A minibinder against a UTRA domain-containing protein from Absicoccus

The binder covers a surface of strands with exposed backbone edges, a hydrophobic patch beside them, and neighboring helices and loops. This surface belongs to a UTRA domain-containing protein from Absicoccus, and the sequence shown may be a single domain of it. All structures and binding effects described here are computed, not measured.

Target sequence: MKPMCQRENNFSLFSGFRYNTYMAEIYIERSMDSPASLTNLLKAKGYKVENKVIEQKIIESNYTISHILGVPLATKLFYYKRLRVVEDQPKILEKTYINLDIVPGLDQVDLNNAAFLDVIENKYGYHLASNQEDILIVACNDEEANYLNLSSGQDIVLIKGNSYLNIGKPFEYYEMAAIPSFFRFRSVIHQ

Starting binder, 90 residues: GRAMMVFLDFEQYKAMETFADRAVDARSRAEQLRALLGLQRVLDGIIAESAANGGKDPPPTDDRVTIPYRPQPRLARAIRLLNREIRRAQ

Folding the sequences together gives this model.
């Protein structure tokens, strides 16, 4: 029998634990496929969304991005940086890297007017099969602070993800630095 | 087991991960138990709020974007530690 101990911290801590079977592992059901899916979600909710392109260019993959995308070192990627402005307030700084070998000419699409998922399906005949995301709490850097109107070092949500096409190939890698109050988080608890 | 949909805001998410990290990194049993109690309080609050809402989406006046949350490995470890302490208390 475990004693109801009167020791300084242990007594208080034992009496604080609940005799309950509700404690379960929290896990995620997938609900957001890519940065492009977020734009569609927001517009469907009736929000005014503007995607202000800060930079776009063709770059060569470094070691890290090549590993993530499963491409040789120095593969040509379409890189873009966008500021997502929702209801006239900057909410998300997005950086995205796309393997153009799979979707040649995607870099010619107007990033402000097209949902990437629709373009990928209509132009190339692919659809998104899966994605993987990590959601982190990080201190924002100076660039993020400047674009998002925050103080440097302020906590933000960083979402890092990969998208895979139905052909089993990695399509994109993205990072979204986001205003934390912009989100609520959904999970599932098993009891 | 039965699955229940839950929602948490950023402060709850941050608190949950903070207590989880403290529990995993604790250098004493007393420190670890304090962190696990903190974690339990946050989780209980999340569960209670979601249960009171019938497990449904937040009201229409909540304009925040819902995104999925995937527990980091350290949180999963802290929850296993917490469940162990709950079992010991029974």
């Amino acid at each position: 029998m475990k004693p109801m101990c009167q020791r300084e911290n242990n007594f208080s801590l034992f009496s604080g634990f609940r005799y309950n079977t509700y404690m379960a592992e929290i896990y995620i059901e997938r609900s957001m496929d890519s940065p492009a899916s977020l734009t569609n979600l927001l517009k469907a909710k009736g929000y005014k969304v503007e995607n202000k392109v800060i930079e776009q260019k063709i770059i060569e993959s470094n070691y890290t991005i090549s590993h993530i995308l499963g491409v040789p070192l120095a593969t040509k990627l379409f890189y873009y940086k966008r500021l997502r402005v929702v209801e006239d307030q900057p909410k998300i700084l997005e950086k995205t890297y796309i393997n153009l070998d799979i979707v040649p000419g995607l870099d010619q699409v107007d990033l402000n007017n097209a949902a990437f998922l629709d373009v990928i399906e209509n132009k190339y005949g692919y659809h998104l099969a899966s994605n993987q995301e990590d959601i982190l709490i990080v201190a924002c850097n100076d660039e993020e602070a400047n674009y998002l109107n925050l103080s440097s070092g302020q906590d933000i949500v960083l979402i890092k993800g990969n998208s895979y096409l139905n052909i089993g190939k990695p399509f994109e890698y993205y990072e979204m630095a986001a205003i934390p109050s912009f989100f609520r988080f959904r999970s599932v608890i098993h009891q | 087991g039965r699955a229940m949909m839950v929602f948490l805001d950023f402060e709850q998410y941050k608190a949950m991960e903070t207590f989880a990290d403290r529990a995993v990194d604790a250098r004493s049993r007393a420190e670890q138990l304090r962190a696990l109690l903190g974690l339990q309080r946050v989780l209980d609050g999340i569960i209670a709020e979601s249960a009171a809402n019938g497990g449904k989406d937040p009201p229409p006046t909540d304009d925040r974007v819902t995104i999925p949350y995937r527990p980091q490995p350290r949180l999963a470890r802290a929850i296993r530690l917490l469940n162990r302490e709950i079992r010991r208390a029974q």

The binder has two strands and three helices, and both strands form backbone hydrogen bonds within the target's stretch from F182 to Q191. Each candidate makes one mutation in the current lead, the best design so far, and is compared with it. A mutation is carried forward only when its candidate becomes the lead.

1. Binder L37, in the second helix, rests against target L13, G16 and F17. What does L37A do? Predicted binding is about the same, and the starting design remains the current lead. Alanine reaches only target L13, but binder L36 and Q40 gain contacts nearby, which may offset the loss.

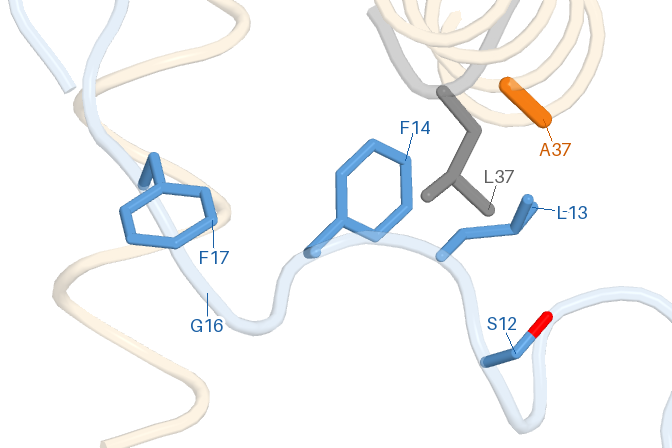
L37A, with the old side chain in gray, the new one in orange, and target residues including L13, G16 and F17 in blue. In every panel, a dashed line is a polar contact in that particular model; the description keeps to bonds found in a majority of the models.

2. Binder D44, in the same helix, only grazes target R18. Does removing its charge with D44T matter? The mutation is computed to be neutral. Threonine brushes target T21 instead, so neither side chain seems engaged enough to count for much.

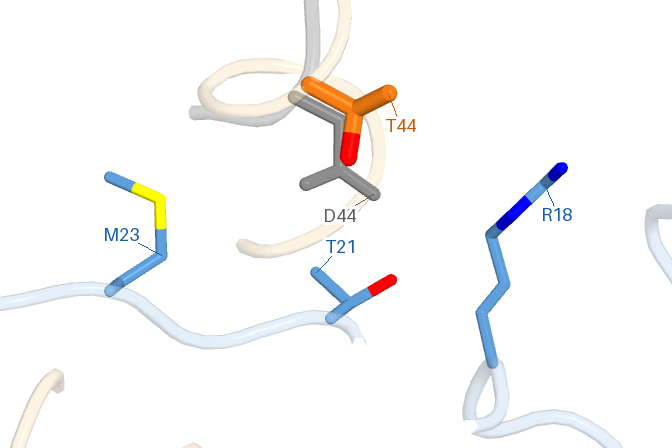
D44T beside target R18, T21 and M23.

3. What follows from R80Q, at a third-helix arginine with no lasting target contact? Predicted affinity hardly moves. Glutamine also stays clear of the target, which probably explains the indifference. Binder Q72 loses its hydrogen bond to the backbone of target I135 at no evident cost.

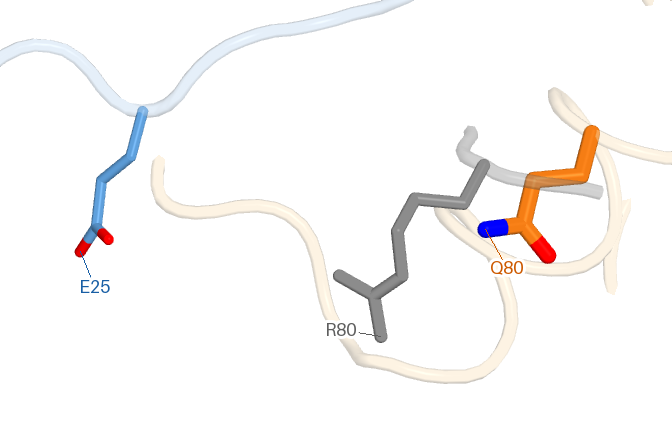
R80Q with target E25.

4. Binder Y13, in the first helix, lies against target I135, I137 and F185 and hydrogen-bonds to the I135 backbone. How does Y13L fare? It is predicted to boost binding, and this candidate becomes the current lead. Leucine gives up the hydrogen bond but still meets target I137 and F185, while binder Y69 settles against target I135 and gains a backbone hydrogen bond to target S187. A compact nonpolar side chain may fit this patch better and leave room for the neighboring loop.

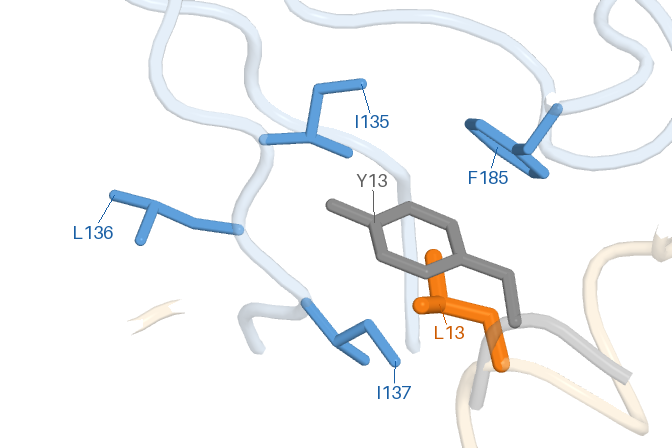
Y13L among target I135, L136, I137 and F185.

5. Binder D63, in the loop before the second strand, has only a glancing contact with target Y47. What comes of the much bulkier D63W? It is level with the current lead by the score. Tryptophan spreads over target V86, K91, S181 and F182, and its backbone hydrogen-bonds to target Y47. Meanwhile, the salt bridge to target R184 passes from binder D62 to D57, so the loop may simply be trading one set of interactions for another.

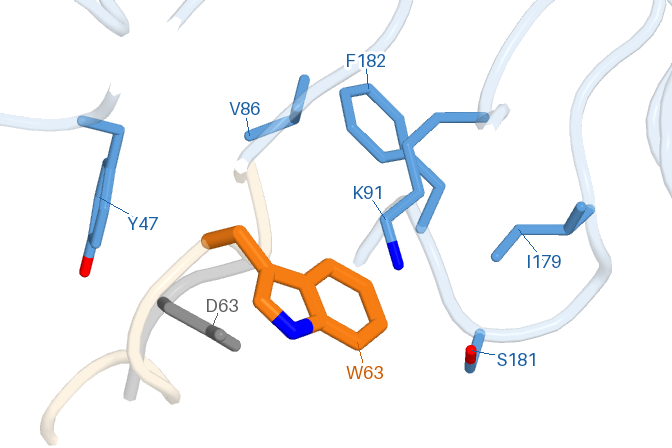
D63W near target Y47, V86, K91, S181 and F182, with the old binder overlaid on the new pose.

6. Binder D9, just after the first strand, scarcely reaches target F185. Does D9E, which keeps the charge and adds a carbon, make a difference? Predicted binding is weaker, so aspartate stays. Glutamate makes the same faint contact, and the contacts do not explain the decline. Aspartate often stabilizes the start of a helix, so one possibility is an effect on the binder's own shape.

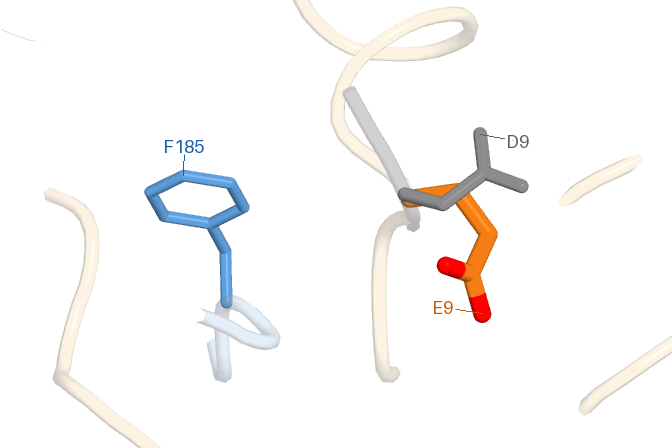
D9E next to target F185.

7. Binder R64, a loop residue, lies along target S181, F182, F183 and R184, with its positive charge close to that of R184. What happens with R64S? Predicted affinity increases, and the mutation joins Y13L in the current lead. Serine touches the target only lightly. Binder D62 loses its salt bridge to target R184 but gains a backbone hydrogen bond to target Y47, and binder D63 meets target V86. Relief of charge repulsion plausibly outweighs the lost packing.

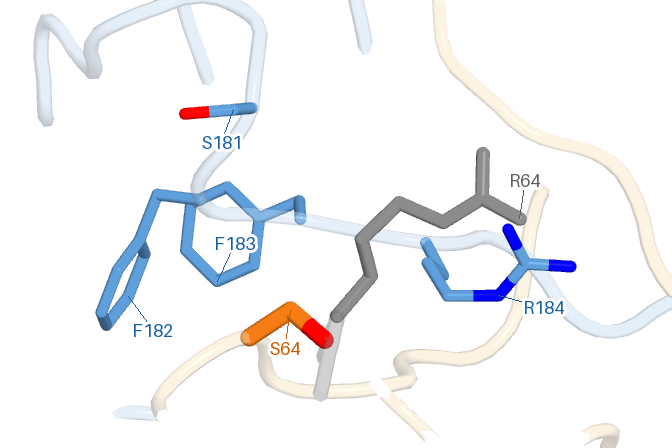
R64S alongside target S181, F182, F183 and R184.

8. Binder F10, in the first helix, sits among target I137, D155, I156, V157 and P180. What is the effect of F10Q? It is computed to be strongly unfavorable and is dropped. Of those partners, glutamine keeps only P180, and new contacts between the binder's second helix and target Y22 do not make up the difference. This largely nonpolar site appears to need a broad hydrophobic surface that an amide cannot supply.

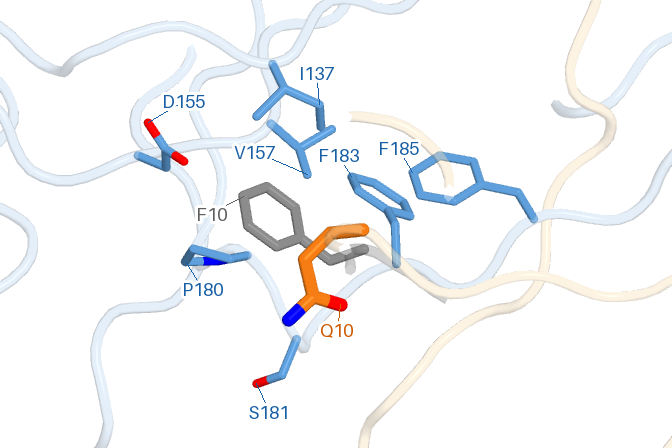
F10Q with target residues including I137, D155, V157 and P180.

9. In the current lead, binder L37 touches target F14 and F17. How does a charge there, L37R, affect the design? Predicted binding is essentially unchanged. Arginine leans on target L13 instead. Since alanine is also tolerated, the leucine's packing probably contributes little.

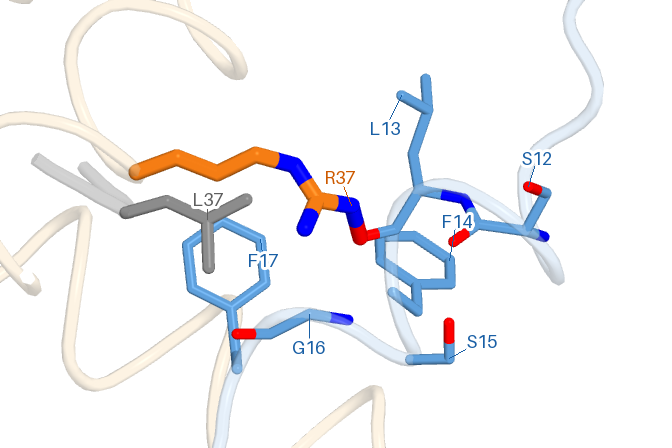
L37R beside the target stretch from S12 to F17.

10. Binder M5, in the first strand, contacts target R186 and V188. Where does M5R rank? It roughly ties with the current lead by the score. Arginine loses that packing and brings a like charge near target R186. The strand may depend mainly on its backbone pairing, and a flexible arginine may be able to turn its charge toward water.

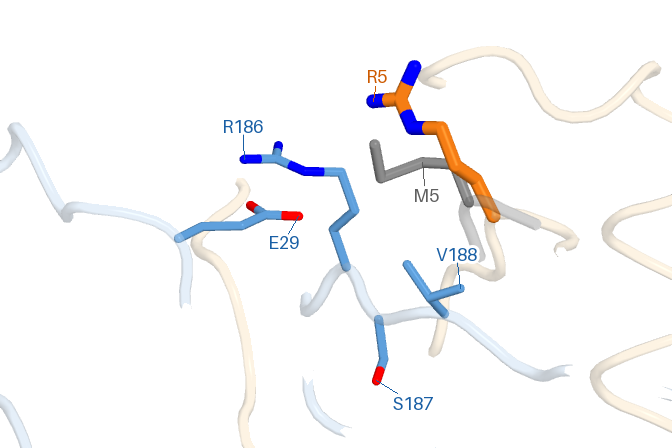
M5R near target E29, R186, S187 and V188.

11. Binder R29, in the second helix, has no persistent partner on the target. What does R29I bring? Predicted affinity stays about where it is. Isoleucine reaches target R7, but binder R70, P71 and I86 lose contacts elsewhere, so gains and losses may cancel.

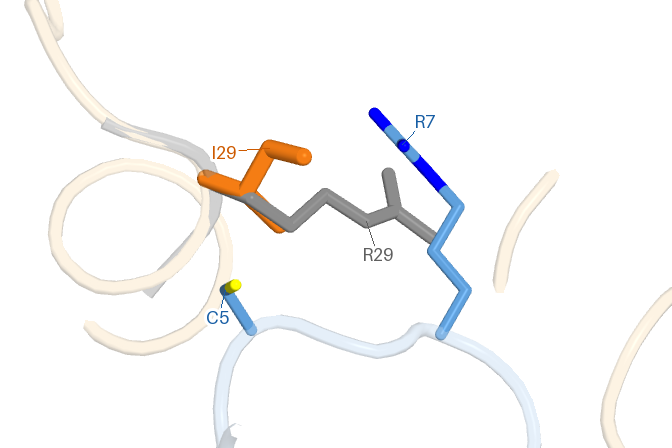
R29I with target C5 and R7, the old binder superimposed on the new pose.

12. Binder R80 now skims target E25. Does the nonpolar replacement R80M change the picture? The computed effect on binding is negligible. Methionine finds no stable contact, and the binder shifts on the target, making some contacts and breaking others. Together with R80Q, this suggests that the charge at position 80 matters little.

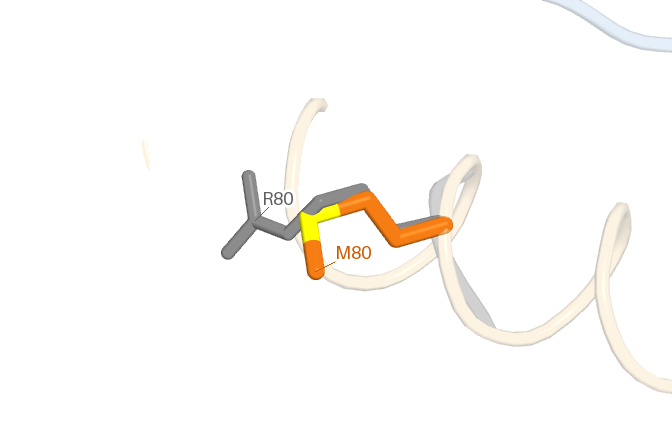
R80M, with the old binder laid over the new pose and no target residue near enough to draw.

13. Binder E85, in the third helix, makes no consistent target contact in the current lead. What does an aromatic ring, E85F, do there? The candidate is neither superior nor inferior by the score. Phenylalanine meets target F14, while binder P71 and I86 lose contacts with the target loop around M23 to Y27. The new hydrophobic contact may only balance those losses.

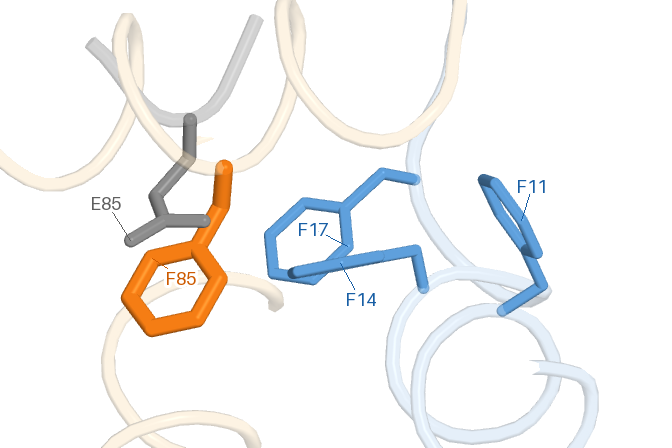
E85F with target F11, F14 and F17.

14. Binder L8, in the first strand, pairs with the backbone of target F185 and also rests against that residue. How does L8F compare? Predicted binding is stronger, and the current lead now carries L8F with Y13L and R64S. Phenylalanine keeps the same partner and backbone pairing, so the contacts alone do not explain the gain. Its larger, flat ring may cover the target's aromatic side chain more fully.

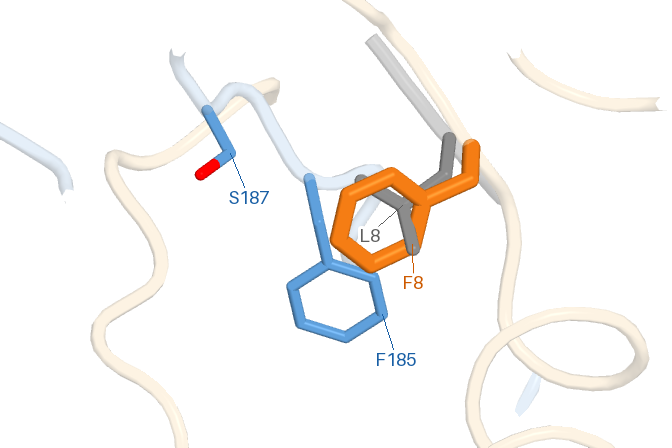
L8F beside target F185 and S187.

15. Binder L43, in the second helix, does not reliably reach the target. What results from enlarging it with L43F? Predicted affinity is little altered, and leucine stays. The ring reaches target M23, but a contact with this loop, whose partners vary among candidates, may be too loose to help.

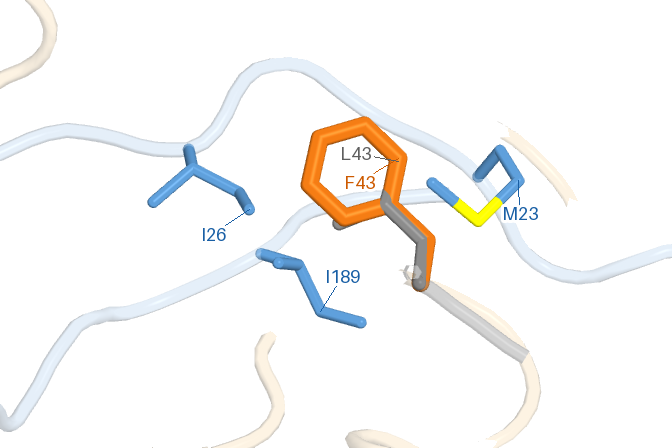
L43F with target M23, I26 and I189.

16. Binder R70, in the loop after the second strand, leans on target I28. How does the design respond to R70L? The mutation is computed to make no real difference. Leucine lies against target I26 instead, apparently exchanging one modest contact for another.

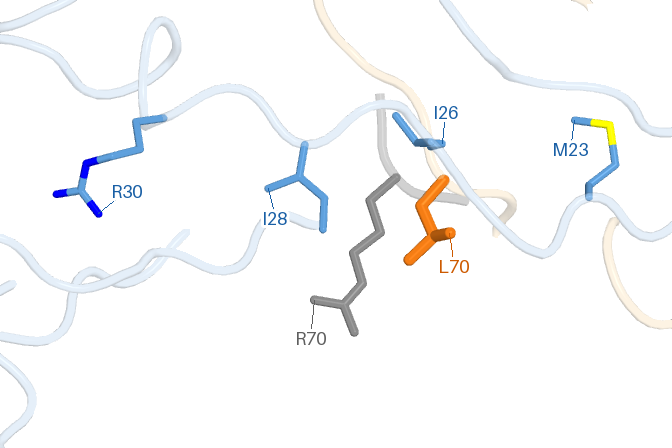
R70L near target M23, I26, I28 and R30.

17. Binder Q72, in the same loop, hydrogen-bonds to the backbone of target I135 and touches target L136. What does shortening it with Q72S do? Predicted binding holds steady. Serine loses both interactions, which suggests that they are dispensable or that a regained backbone hydrogen bond from binder Y69 to target S187 compensates.

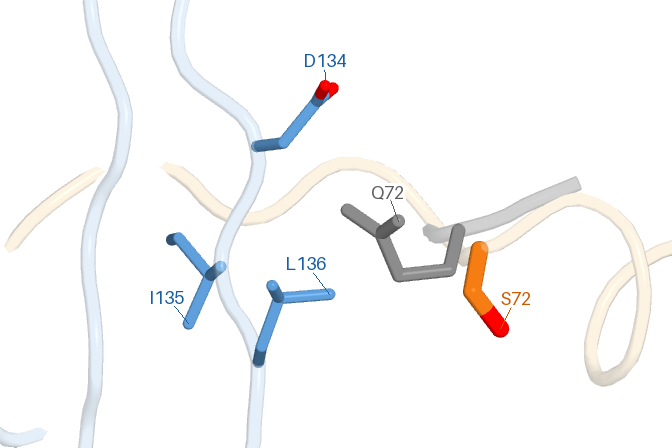
Q72S next to target D134, I135 and L136.

18. With binder R70 still against target I28, what does the aromatic R70Y do? It is on a par with the current lead by the score and is not kept. Tyrosine loses that contact and merely brushes target E133. Arginine, leucine and tyrosine all fare alike, so this position seems undemanding.

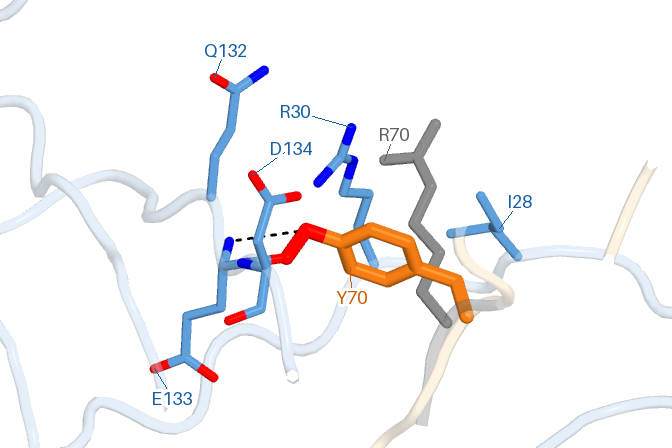
R70Y with target I28, R30, Q132, E133 and D134.

The best design overall is candidate 14, which carries L8F, Y13L and R64S. Its predicted binding is far stronger than that of the starting design, and its interface is modelled with confidence.

Final binder: GRAMMVFFDFEQLKAMETFADRAVDARSRAEQLRALLGLQRVLDGIIAESAANGGKDPPPTDDSVTIPYRPQPRLARAIRLLNREIRRAQ

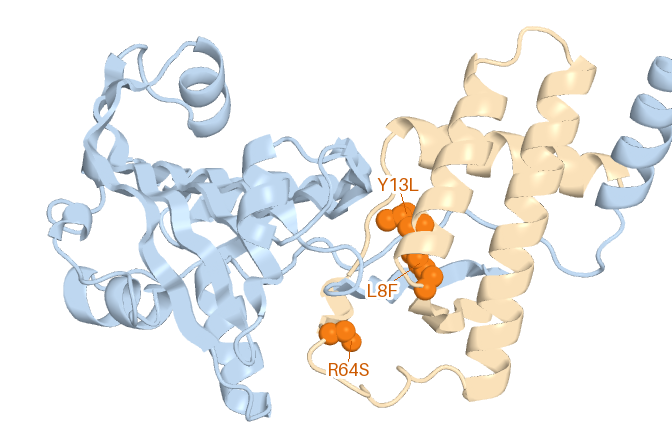
The whole final complex, with the target in pale blue, the binder in pale orange, and side chains that differ from the start as orange spheres.

The predictions favor a binder that covers the hydrophobic patch around target I137, V157, P180 and F185. They prefer phenylalanine to leucine at binder position 8, leucine to tyrosine at 13 and, by a wide margin, phenylalanine to glutamine at 10. At binder position 64, beside target R184, they prefer a small, uncharged serine to arginine.

The modelled interface also rests on backbone pairing from binder positions 2, 4, 6, 8, 65, 67 and 69, nonpolar packing by binder V6, V65 and I67, and a salt bridge from binder K14 to target D155. No candidate sets these features aside by mutation, so their importance is inferred from the structure alone.

The changes to avoid, by these predictions, are a polar side chain such as glutamine at binder position 10, glutamate in place of aspartate at 9, and a return to arginine at 64. The mutations tried at binder positions 5, 29, 37, 43, 44, 63, 70, 72, 80 and 85 leave predicted binding about the same, even when they add contacts.